# Swapping side chains in a minibinder against UPF0102 protein DSY2577

The target is UPF0102 protein DSY2577 from Desulfitobacterium hafniense.

Target sequence: MSEHRQALGRYGEELAVKHIRQAGLTVLECNYRCPLGEMDIIAREGETIIFIEVRTRSTGSRGWGEESITAKKRERLYRIATHYLKYRNYKEWPSLRFDLIAIRCQDQEGKQPDIIWIRGI

Starting binder sequence: MSKDIKEMKLLLKRASDYSQGFFRLYDDADEEDKKAILELDSSAAALRQEFDRVKGSKGEKEYIKRLEKLVSGMKDFYERLVKKIKAAQ

Co-folded model of the target and the binder:
Amino acid sequence: MSEHRQALGRYGEELAVKHIRQAGLTVLECNYRCPLGEMDIIAREGETIIFIEVRTRSTGSRGWGEESITAKKRERLYRIATHYLKYRNYKEWPSLRFDLIAIRCQDQEGKQPDIIWIRGI
Amino acid sequence: MSKDIKEMKLLLKRASDYSQGFFRLYDDADEEDKKAILELDSSAAALRQEFDRVKGSKGEKEYIKRLEKLVSGMKDFYERLVKKIKAAQ
């Protein structure tokens, strides 16, 4: 179960990276970790730094619902972003954006995954 | 892009910029102001999530009025927050 979830998560992150690169974003970092939490993908679109959470579900999972982001979760996302900008020594704060990529993987070989990209959660 | 949609996007960006500024100052804010930051950011996020539903509908002008009110409130709070933090230094 844990190994299966890790493989599904890595697959979903790989799909997300490919998807955002095809949309023209530059990937800066994957799997950023700090004391406040983790960020799956950090990317850049122009001068905007985009912090991306990836959610992956297998075929047969019940729904995936578009995520409603609580005020507390948004606080944590901003604090992780702050930590990253300081860690990378940004002298002037860039524009920031938080995105969600939700992926539903197919169990059948050759089936395309369903991908939803919610920009600016 | 229509004039109203351009204005909606501009106001949403200004709200996002204020939220970014609030969180840049978050650790220096007192507890009351931290709560206000979270409430204003949540209000901006909620309006942002309505954009796709409102875009192209009869509700665009009312949505703009709601955005203008929020952005004006965020601006006023930001100015007070900066002044308060400077005075505490």

All structures here, and the direction of every change in binding, are computed predictions that no measurement has confirmed.

## Ala45Gly

What happens when Ala45, on the binder's second helix, becomes glycine? The swap is predicted to be harmful. Ala45 rests against target Arg74, whereas the variant has no reliable placement on the target. Losing the methyl group may both remove that contact and loosen the helix. The starting design remains the parent sequence, the best so far and the base for the next variant.

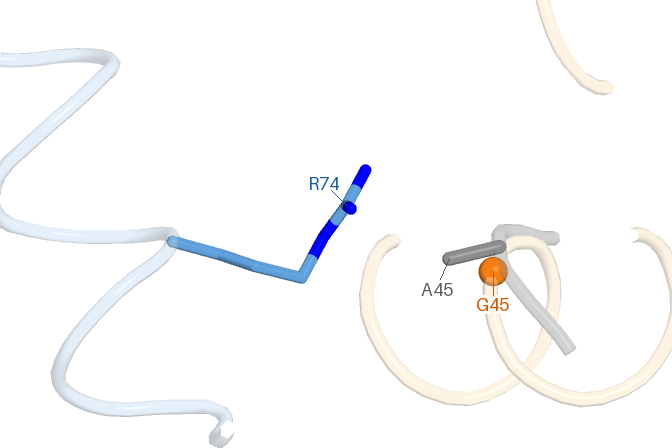
Ala45Gly beside target Arg74, with the old side chain gray, the new one orange and the target blue. The close-ups each come from a single predicted structure, whose polar contacts are dashed; the description keeps to bonds found in a majority of the models.

## Leu38Arg

Does a positive charge in place of binder Leu38 change anything? It is predicted to be neutral. Arginine keeps this second-helix position against target Glu75 and adds a salt bridge to it, perhaps gaining only enough to pay for stripping water from the charges. Leucine stays.

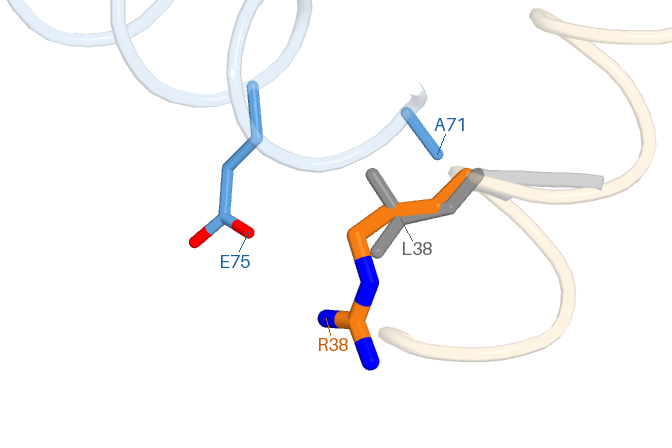
Leu38Arg with target Ala71 and Glu75.

## Gln20Asn and Asp27Leu

How does the binder's first helix take to Gln20Asn together with Asp27Leu? The variant ranks lower and is dropped. Gln20 hydrogen-bonds to the backbone of target Leu96, and Asp27 forms a salt bridge with target Arg79. Asparagine shortens the reach and leucine removes the charge, but the variant's position is uncertain and either could be responsible.

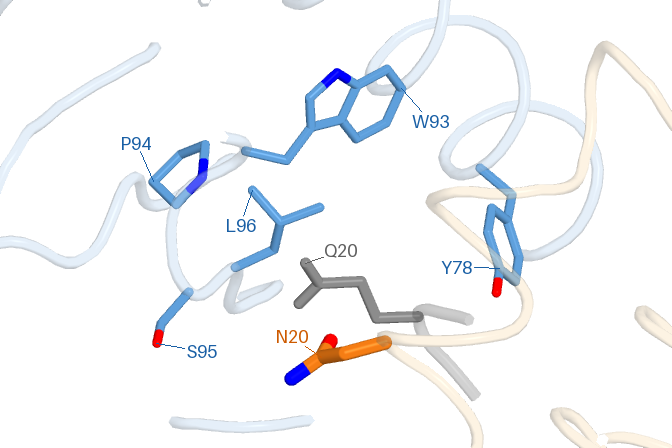
Gln20Asn near target Trp93, Pro94, Ser95 and Leu96.

## Asp27Glu and Ala45Trp

What if two binder side chains grow, through Asp27Glu and Ala45Trp? Together they are expected to hurt, and neither is kept. No dependable complex emerges. Glutamate preserves the charge that pairs with target Arg79, though at a different length, while tryptophan may crowd target Arg74.

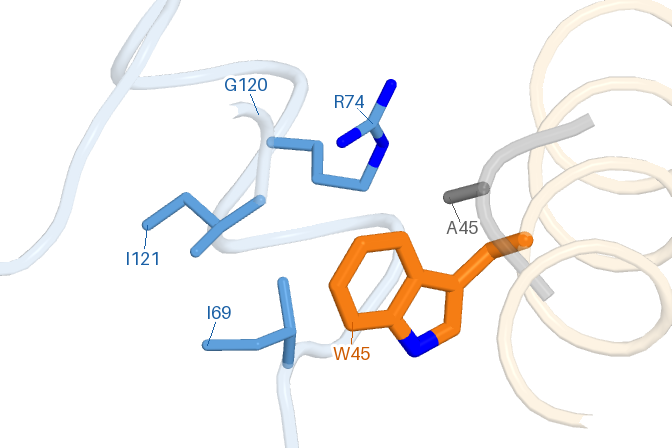
Ala45Trp among target Ile69, Arg74, Gly120 and Ile121.

## Ser19Leu and Gln20Ser

How do the neighbouring binder swaps Ser19Leu and Gln20Ser fare? They are predicted to be deleterious. Position 19 only grazes target Tyr78 with either side chain. Ser20 gives up glutamine's packing and backbone hydrogen bond at target Leu96 and bonds to the backbone of target Pro94 instead, while binder Asp17 gains a bond to target Ser95. These replacements apparently fall short, so the parent sequence stands.

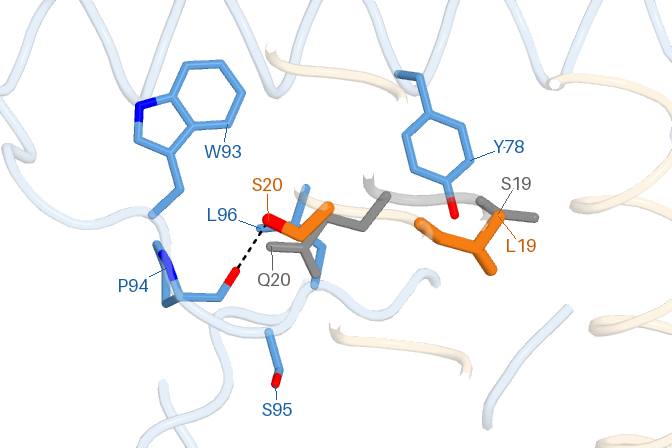
Gln20Ser and Ser19Leu with target Tyr78, Pro94, Ser95 and Leu96.

## Gly21Glu

What does glutamate do in place of Gly21 on the binder's first helix? The swap is predicted to be harmless, with no gain either. Neither residue makes lasting contact with the target, which probably explains the indifference, and glycine is retained.

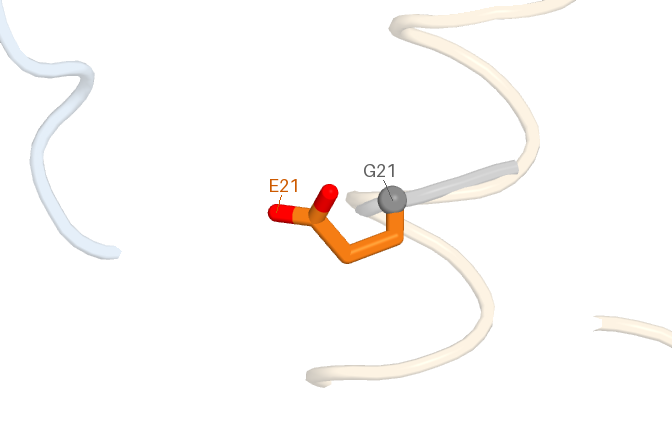
Gly21Glu, with no target residue near enough to draw.

## Asp41Gln

What comes of exchanging the binder's acidic Asp41 for neutral glutamine? The variant ranks far higher and becomes the parent sequence. Aspartate at this second-helix site forms a salt bridge with target Arg74. The longer glutamine lies against that arginine and hydrogen-bonds to target Tyr78.

The binder also shifts, bringing its Phe23 against target Leu96, its Tyr26 against target Tyr78 and its Leu38 against target Arg74. Binder Arg48 no longer sits close to the like charge of Arg74, though it loses a backbone hydrogen bond to target Ile121, and binder Gln20 loses its packing against Leu96. Better packing and less repulsion plausibly outweigh the lost salt bridge.

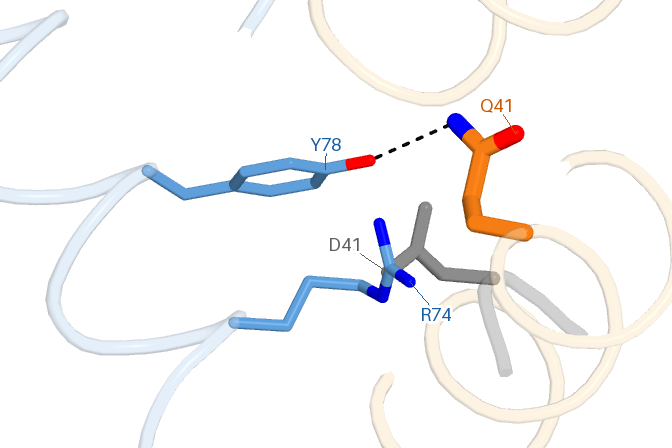
Asp41Gln with target Arg74 and Tyr78.

## Leu38Tyr

With Gln41 in place, how does tyrosine compare with binder Leu38? It is predicted to be very harmful. Leucine now nestles among target Ala71, Arg74, Glu75 and Tyr78. With tyrosine the binder sits differently, and the ring touches only Glu75 and Tyr78, suggesting that it cannot fit the same space. The swap is discarded.

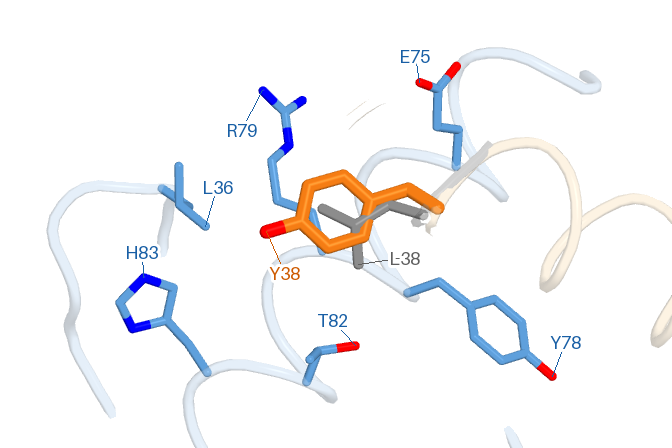
Leu38Tyr near target Glu75, Tyr78, Arg79 and Thr82.

## Ala45Leu

What follows when binder Ala45 grows into leucine? This variant ranks far below the parent sequence. Alanine now lies against target Ile121, and with leucine the binder finds no convincing position. Since glycine also ranks lower, this site may need a residue that is both small and helix-friendly.

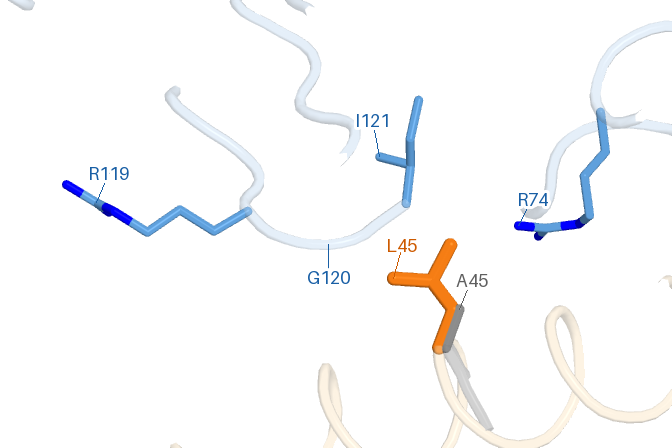
Ala45Leu beside target Arg74, Arg119, Gly120 and Ile121.

## Tyr26Leu and Ala45Ile

How does the binder respond to Tyr26Leu combined with Ala45Ile? The pair is expected to hurt badly and is set aside. Tyr26, on the first helix, leans on target Glu75 and Tyr78 and hydrogen-bonds to Glu75. Leucine cannot make that bond, and isoleucine may be too bulky beside target Ile121. No trustworthy complex is available to check either idea.

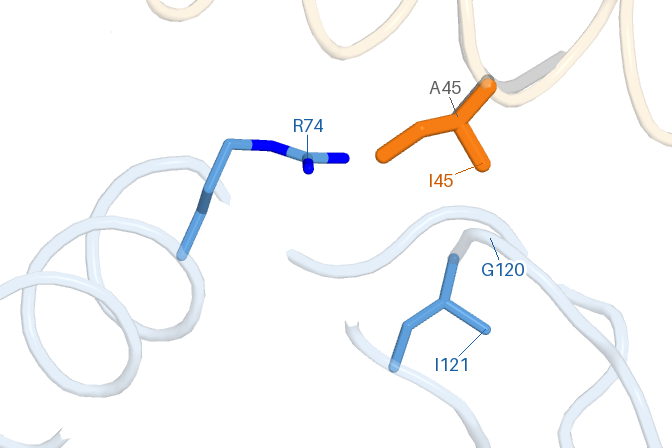
Ala45Ile with target Arg74, Gly120 and Ile121.

## Tyr26Trp and Leu38Asn

What about a larger ring and a small polar group, through binder swaps Tyr26Trp and Leu38Asn? The combination is predicted to be beneficial, and both join Gln41 in the parent sequence.

Trp26 keeps tyrosine's contacts, including the hydrogen bond to target Glu75, and extends over target Ala71 and Arg74. Asn38 still touches Ala71 and Arg74, leaves Glu75 and Tyr78, and hydrogen-bonds to Arg74 and the backbone of target Ile69. Binder Lys34 gains a salt bridge with Glu75, although binder Asp27 now sits near that same negative charge. The swaps may complement each other, and neither can be credited alone.

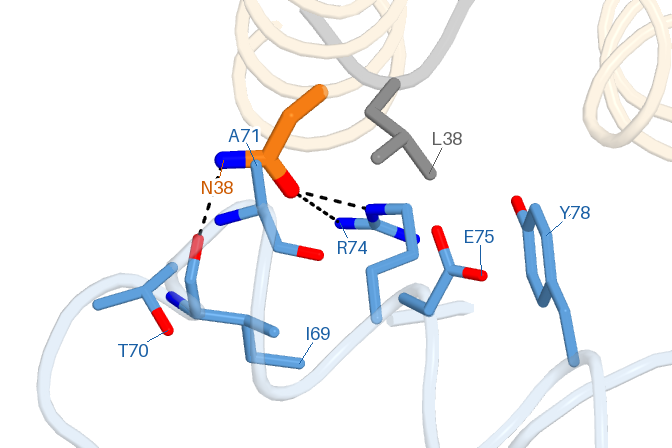
Leu38Asn among target Ile69, Ala71, Arg74, Glu75 and Tyr78.

## Gln20Asn and Trp26Phe

What is the effect of trimming the binder with Gln20Asn and Trp26Phe? The variant ranks lower, leaving the parent sequence unchanged. Asn20 keeps the backbone hydrogen bond to target Leu96 but lacks the packing there that Gln20 has regained. Phe26 no longer reaches target Ala71 or Arg74 and cannot hydrogen-bond to Glu75, and binder Asn38 loses its bond to target Ile69.

In return, binder Phe23 touches target Leu85, binder Arg24 bonds to the backbone of target Pro94, and binder Asp27 is clear of Glu75. These gains seem too small to compensate.

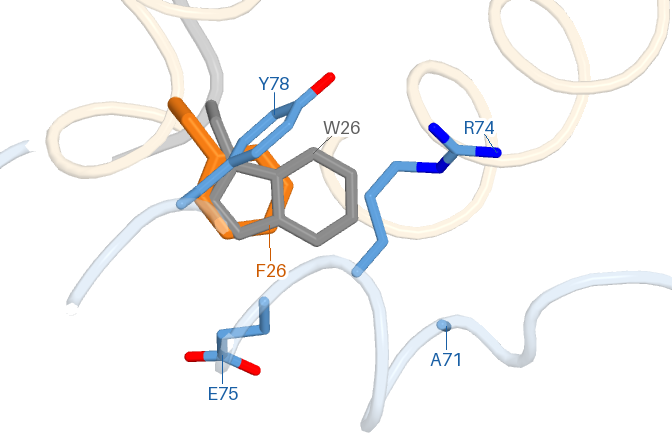
Trp26Phe against target Ala71, Arg74, Glu75 and Tyr78.

## Ala88Arg

Does Ala88Arg, on the binder's third helix, make a difference? The predicted effect is neutral. Neither side chain engages the target steadily, so the added charge has no evident partner. It is not carried forward.

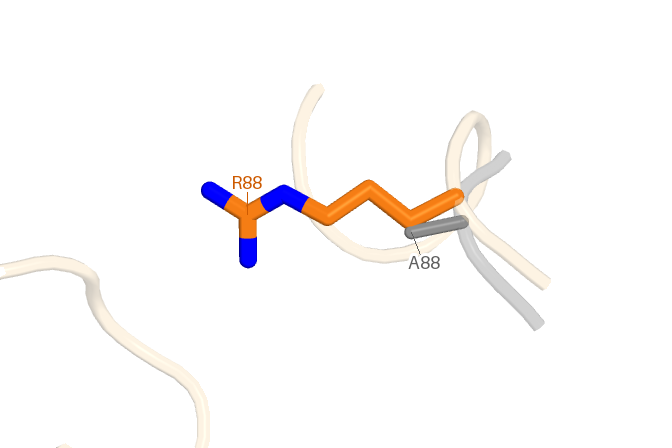
Ala88Arg, with no target residue within drawing range.

## Asp27Trp and Lys34Asn

What happens when Asp27Trp and Lys34Asn remove two charges from the binder? They are predicted to be strongly deleterious and are not adopted. Replacing Asp27 could ease repulsion from target Glu75, but replacing Lys34 sacrifices a salt bridge to that same residue. The variant cannot be placed reliably, and the lost bridge, the tryptophan's bulk or both may be to blame.

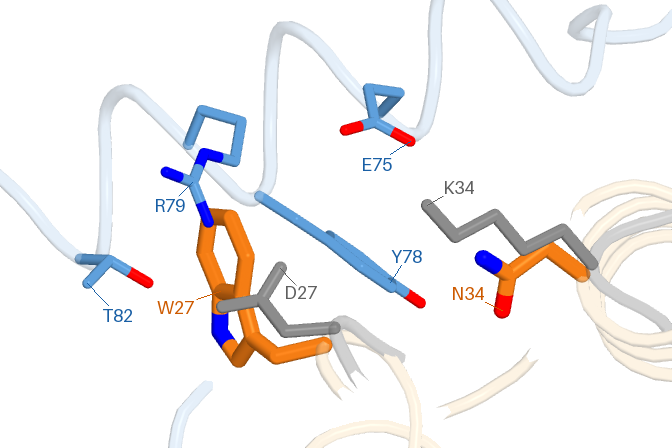
Asp27Trp and Lys34Asn near target Glu75, Tyr78, Arg79 and Thr82.

## Phe23Tyr

How much does the hydroxyl added by Phe23Tyr matter? It is expected to hurt a great deal. Phe23, on the binder's first helix, sits among target Tyr78, Trp93, Leu96 and Phe98, while the tyrosine variant has no clear binding arrangement. This hydrophobic pocket probably offers the hydroxyl too little room or no bonding partner. Phenylalanine stays.

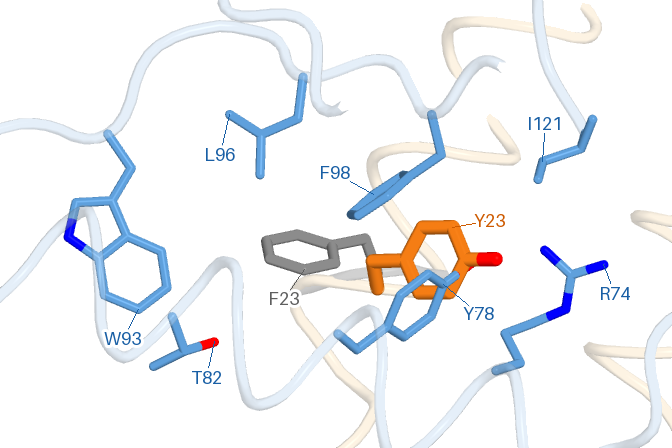
Phe23Tyr among target Tyr78, Trp93, Leu96 and Phe98.

## Asn38Met and Ser42Tyr

Where do Asn38Met and Ser42Tyr, a turn apart on the second helix, leave the binder? It ranks far lower, and both swaps are dropped. Methionine cannot reproduce asparagine's hydrogen bonds to target Ile69 and Arg74, and tyrosine adds a large ring where Ser42 only brushes those residues. With the complex poorly defined, either cause remains possible.

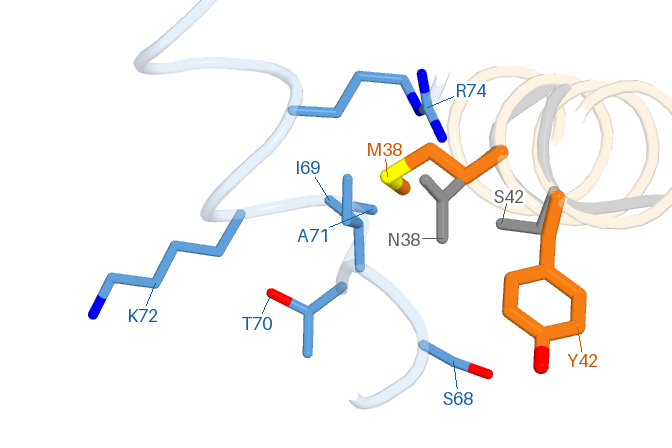
Asn38Met and Ser42Tyr beside target Ile69, Thr70, Ala71 and Arg74.

## Gln20Phe

How does phenylalanine serve in place of binder Gln20? The swap is predicted to be highly harmful, so glutamine remains. Gln20 lies along target Ser95 and Leu96 and hydrogen-bonds to the Leu96 backbone. The variant has no settled position, perhaps because a bulky nonpolar ring cannot satisfy that backbone group.

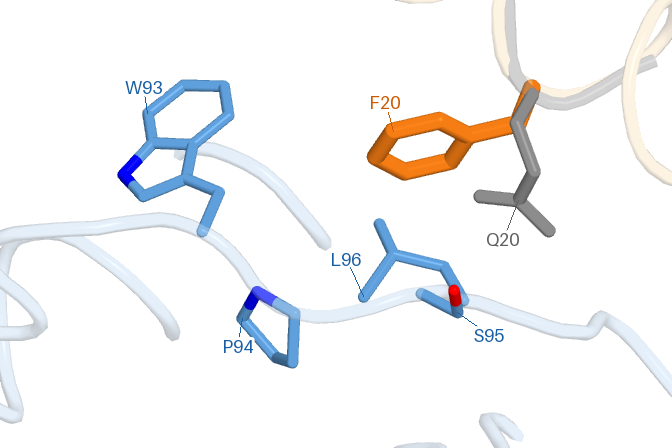
Gln20Phe with target Trp93, Pro94, Ser95 and Leu96.

## Phe23Trp and Arg24Phe

What do the adjacent binder swaps Phe23Trp and Arg24Phe bring? The variant ranks far beneath the parent sequence. Tryptophan may overfill the pocket around Phe23, and phenylalanine lacks the side-chain donors of Arg24, which hydrogen-bonds to the backbone of target Trp93. No reliable structure supports a choice between these explanations.

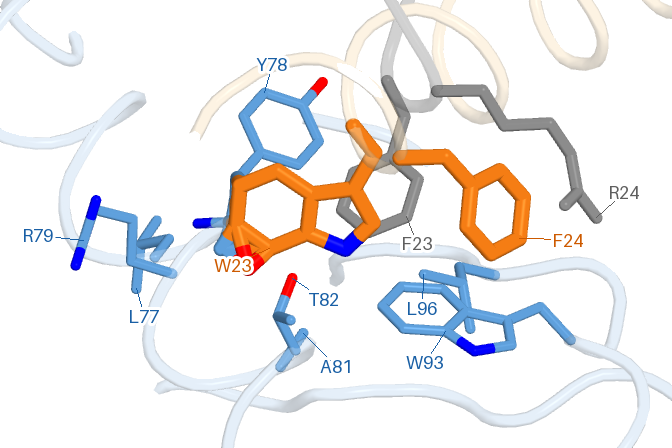
Phe23Trp and Arg24Phe near target Tyr78, Thr82, Trp93 and Leu96.

## Phe23Asn and Asp27Glu

How does a binder carrying Phe23Asn and Asp27Glu compare? These swaps are expected to hurt severely and are not kept. Asparagine would leave the target's hydrophobic pocket largely unfilled, and glutamate retains a negative charge that could repel target Glu75. Both are inferences from the parent sequence's contacts, since the variant's placement is unresolved.

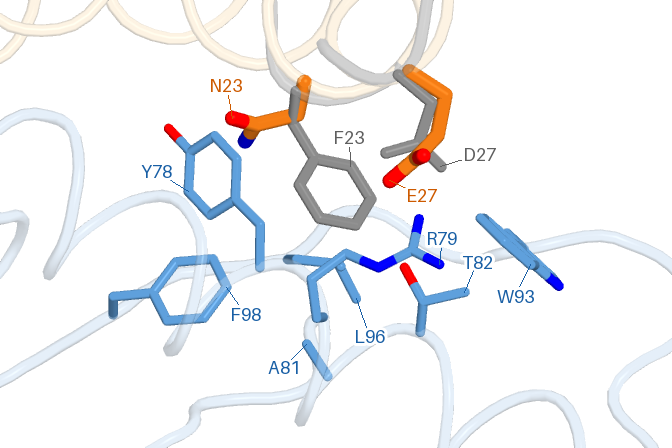
Phe23Asn and Asp27Glu with target Tyr78, Arg79, Trp93, Leu96 and Phe98.

## The design with Tyr26Trp, Leu38Asn and Asp41Gln

The best design overall carries these three swaps, ranks far higher than the start and has a confidently predicted interface.

Final binder sequence: MSKDIKEMKLLLKRASDYSQGFFRLWDDADEEDKKAINELQSSAAALRQEFDRVKGSKGEKEYIKRLEKLVSGMKDFYERLVKKIKAAQ

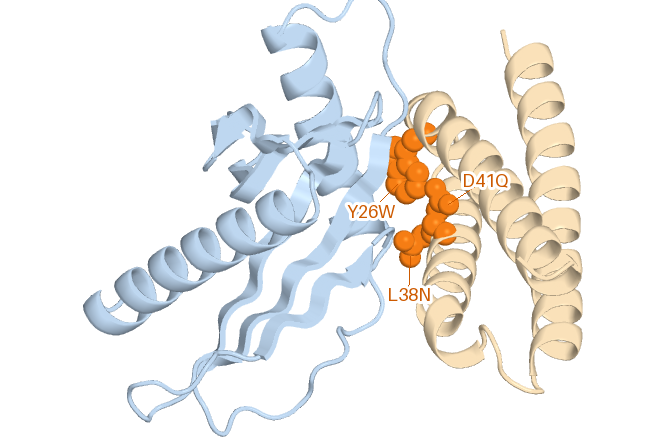
The final complex, with the target pale blue, the binder pale orange and side chains that differ from the start as orange spheres.

## What this target wants from a binder

On the binder's first helix, the predictions favor phenylalanine at 23 for the pocket of target Tyr78, Trp93, Leu96 and Phe98, and glutamine at 20 to bond with the Leu96 backbone. At 26 they favor a broad ring that can donate a hydrogen bond to target Glu75.

On the second helix, they favor neutral amides around target Arg74: glutamine at 41, the clearest single gain, and asparagine at 38 when paired with Trp26. Alanine suits position 45, against target Ile121. In the modelled complex, binder Lys34 pairs with Glu75, while binder Arg24, Arg48 and Gln49 bond to the target backbone at Trp93, Gly120 and Arg119, respectively, though none is tested alone.

The predictions argue against tyrosine at 23 or 38, phenylalanine at 20, and glycine or bulk at 45. Charges added away from the interface, at 21 or 88, bring no expected benefit, and a salt bridge appears to count for less here than close fit and well-placed hydrogen bonds.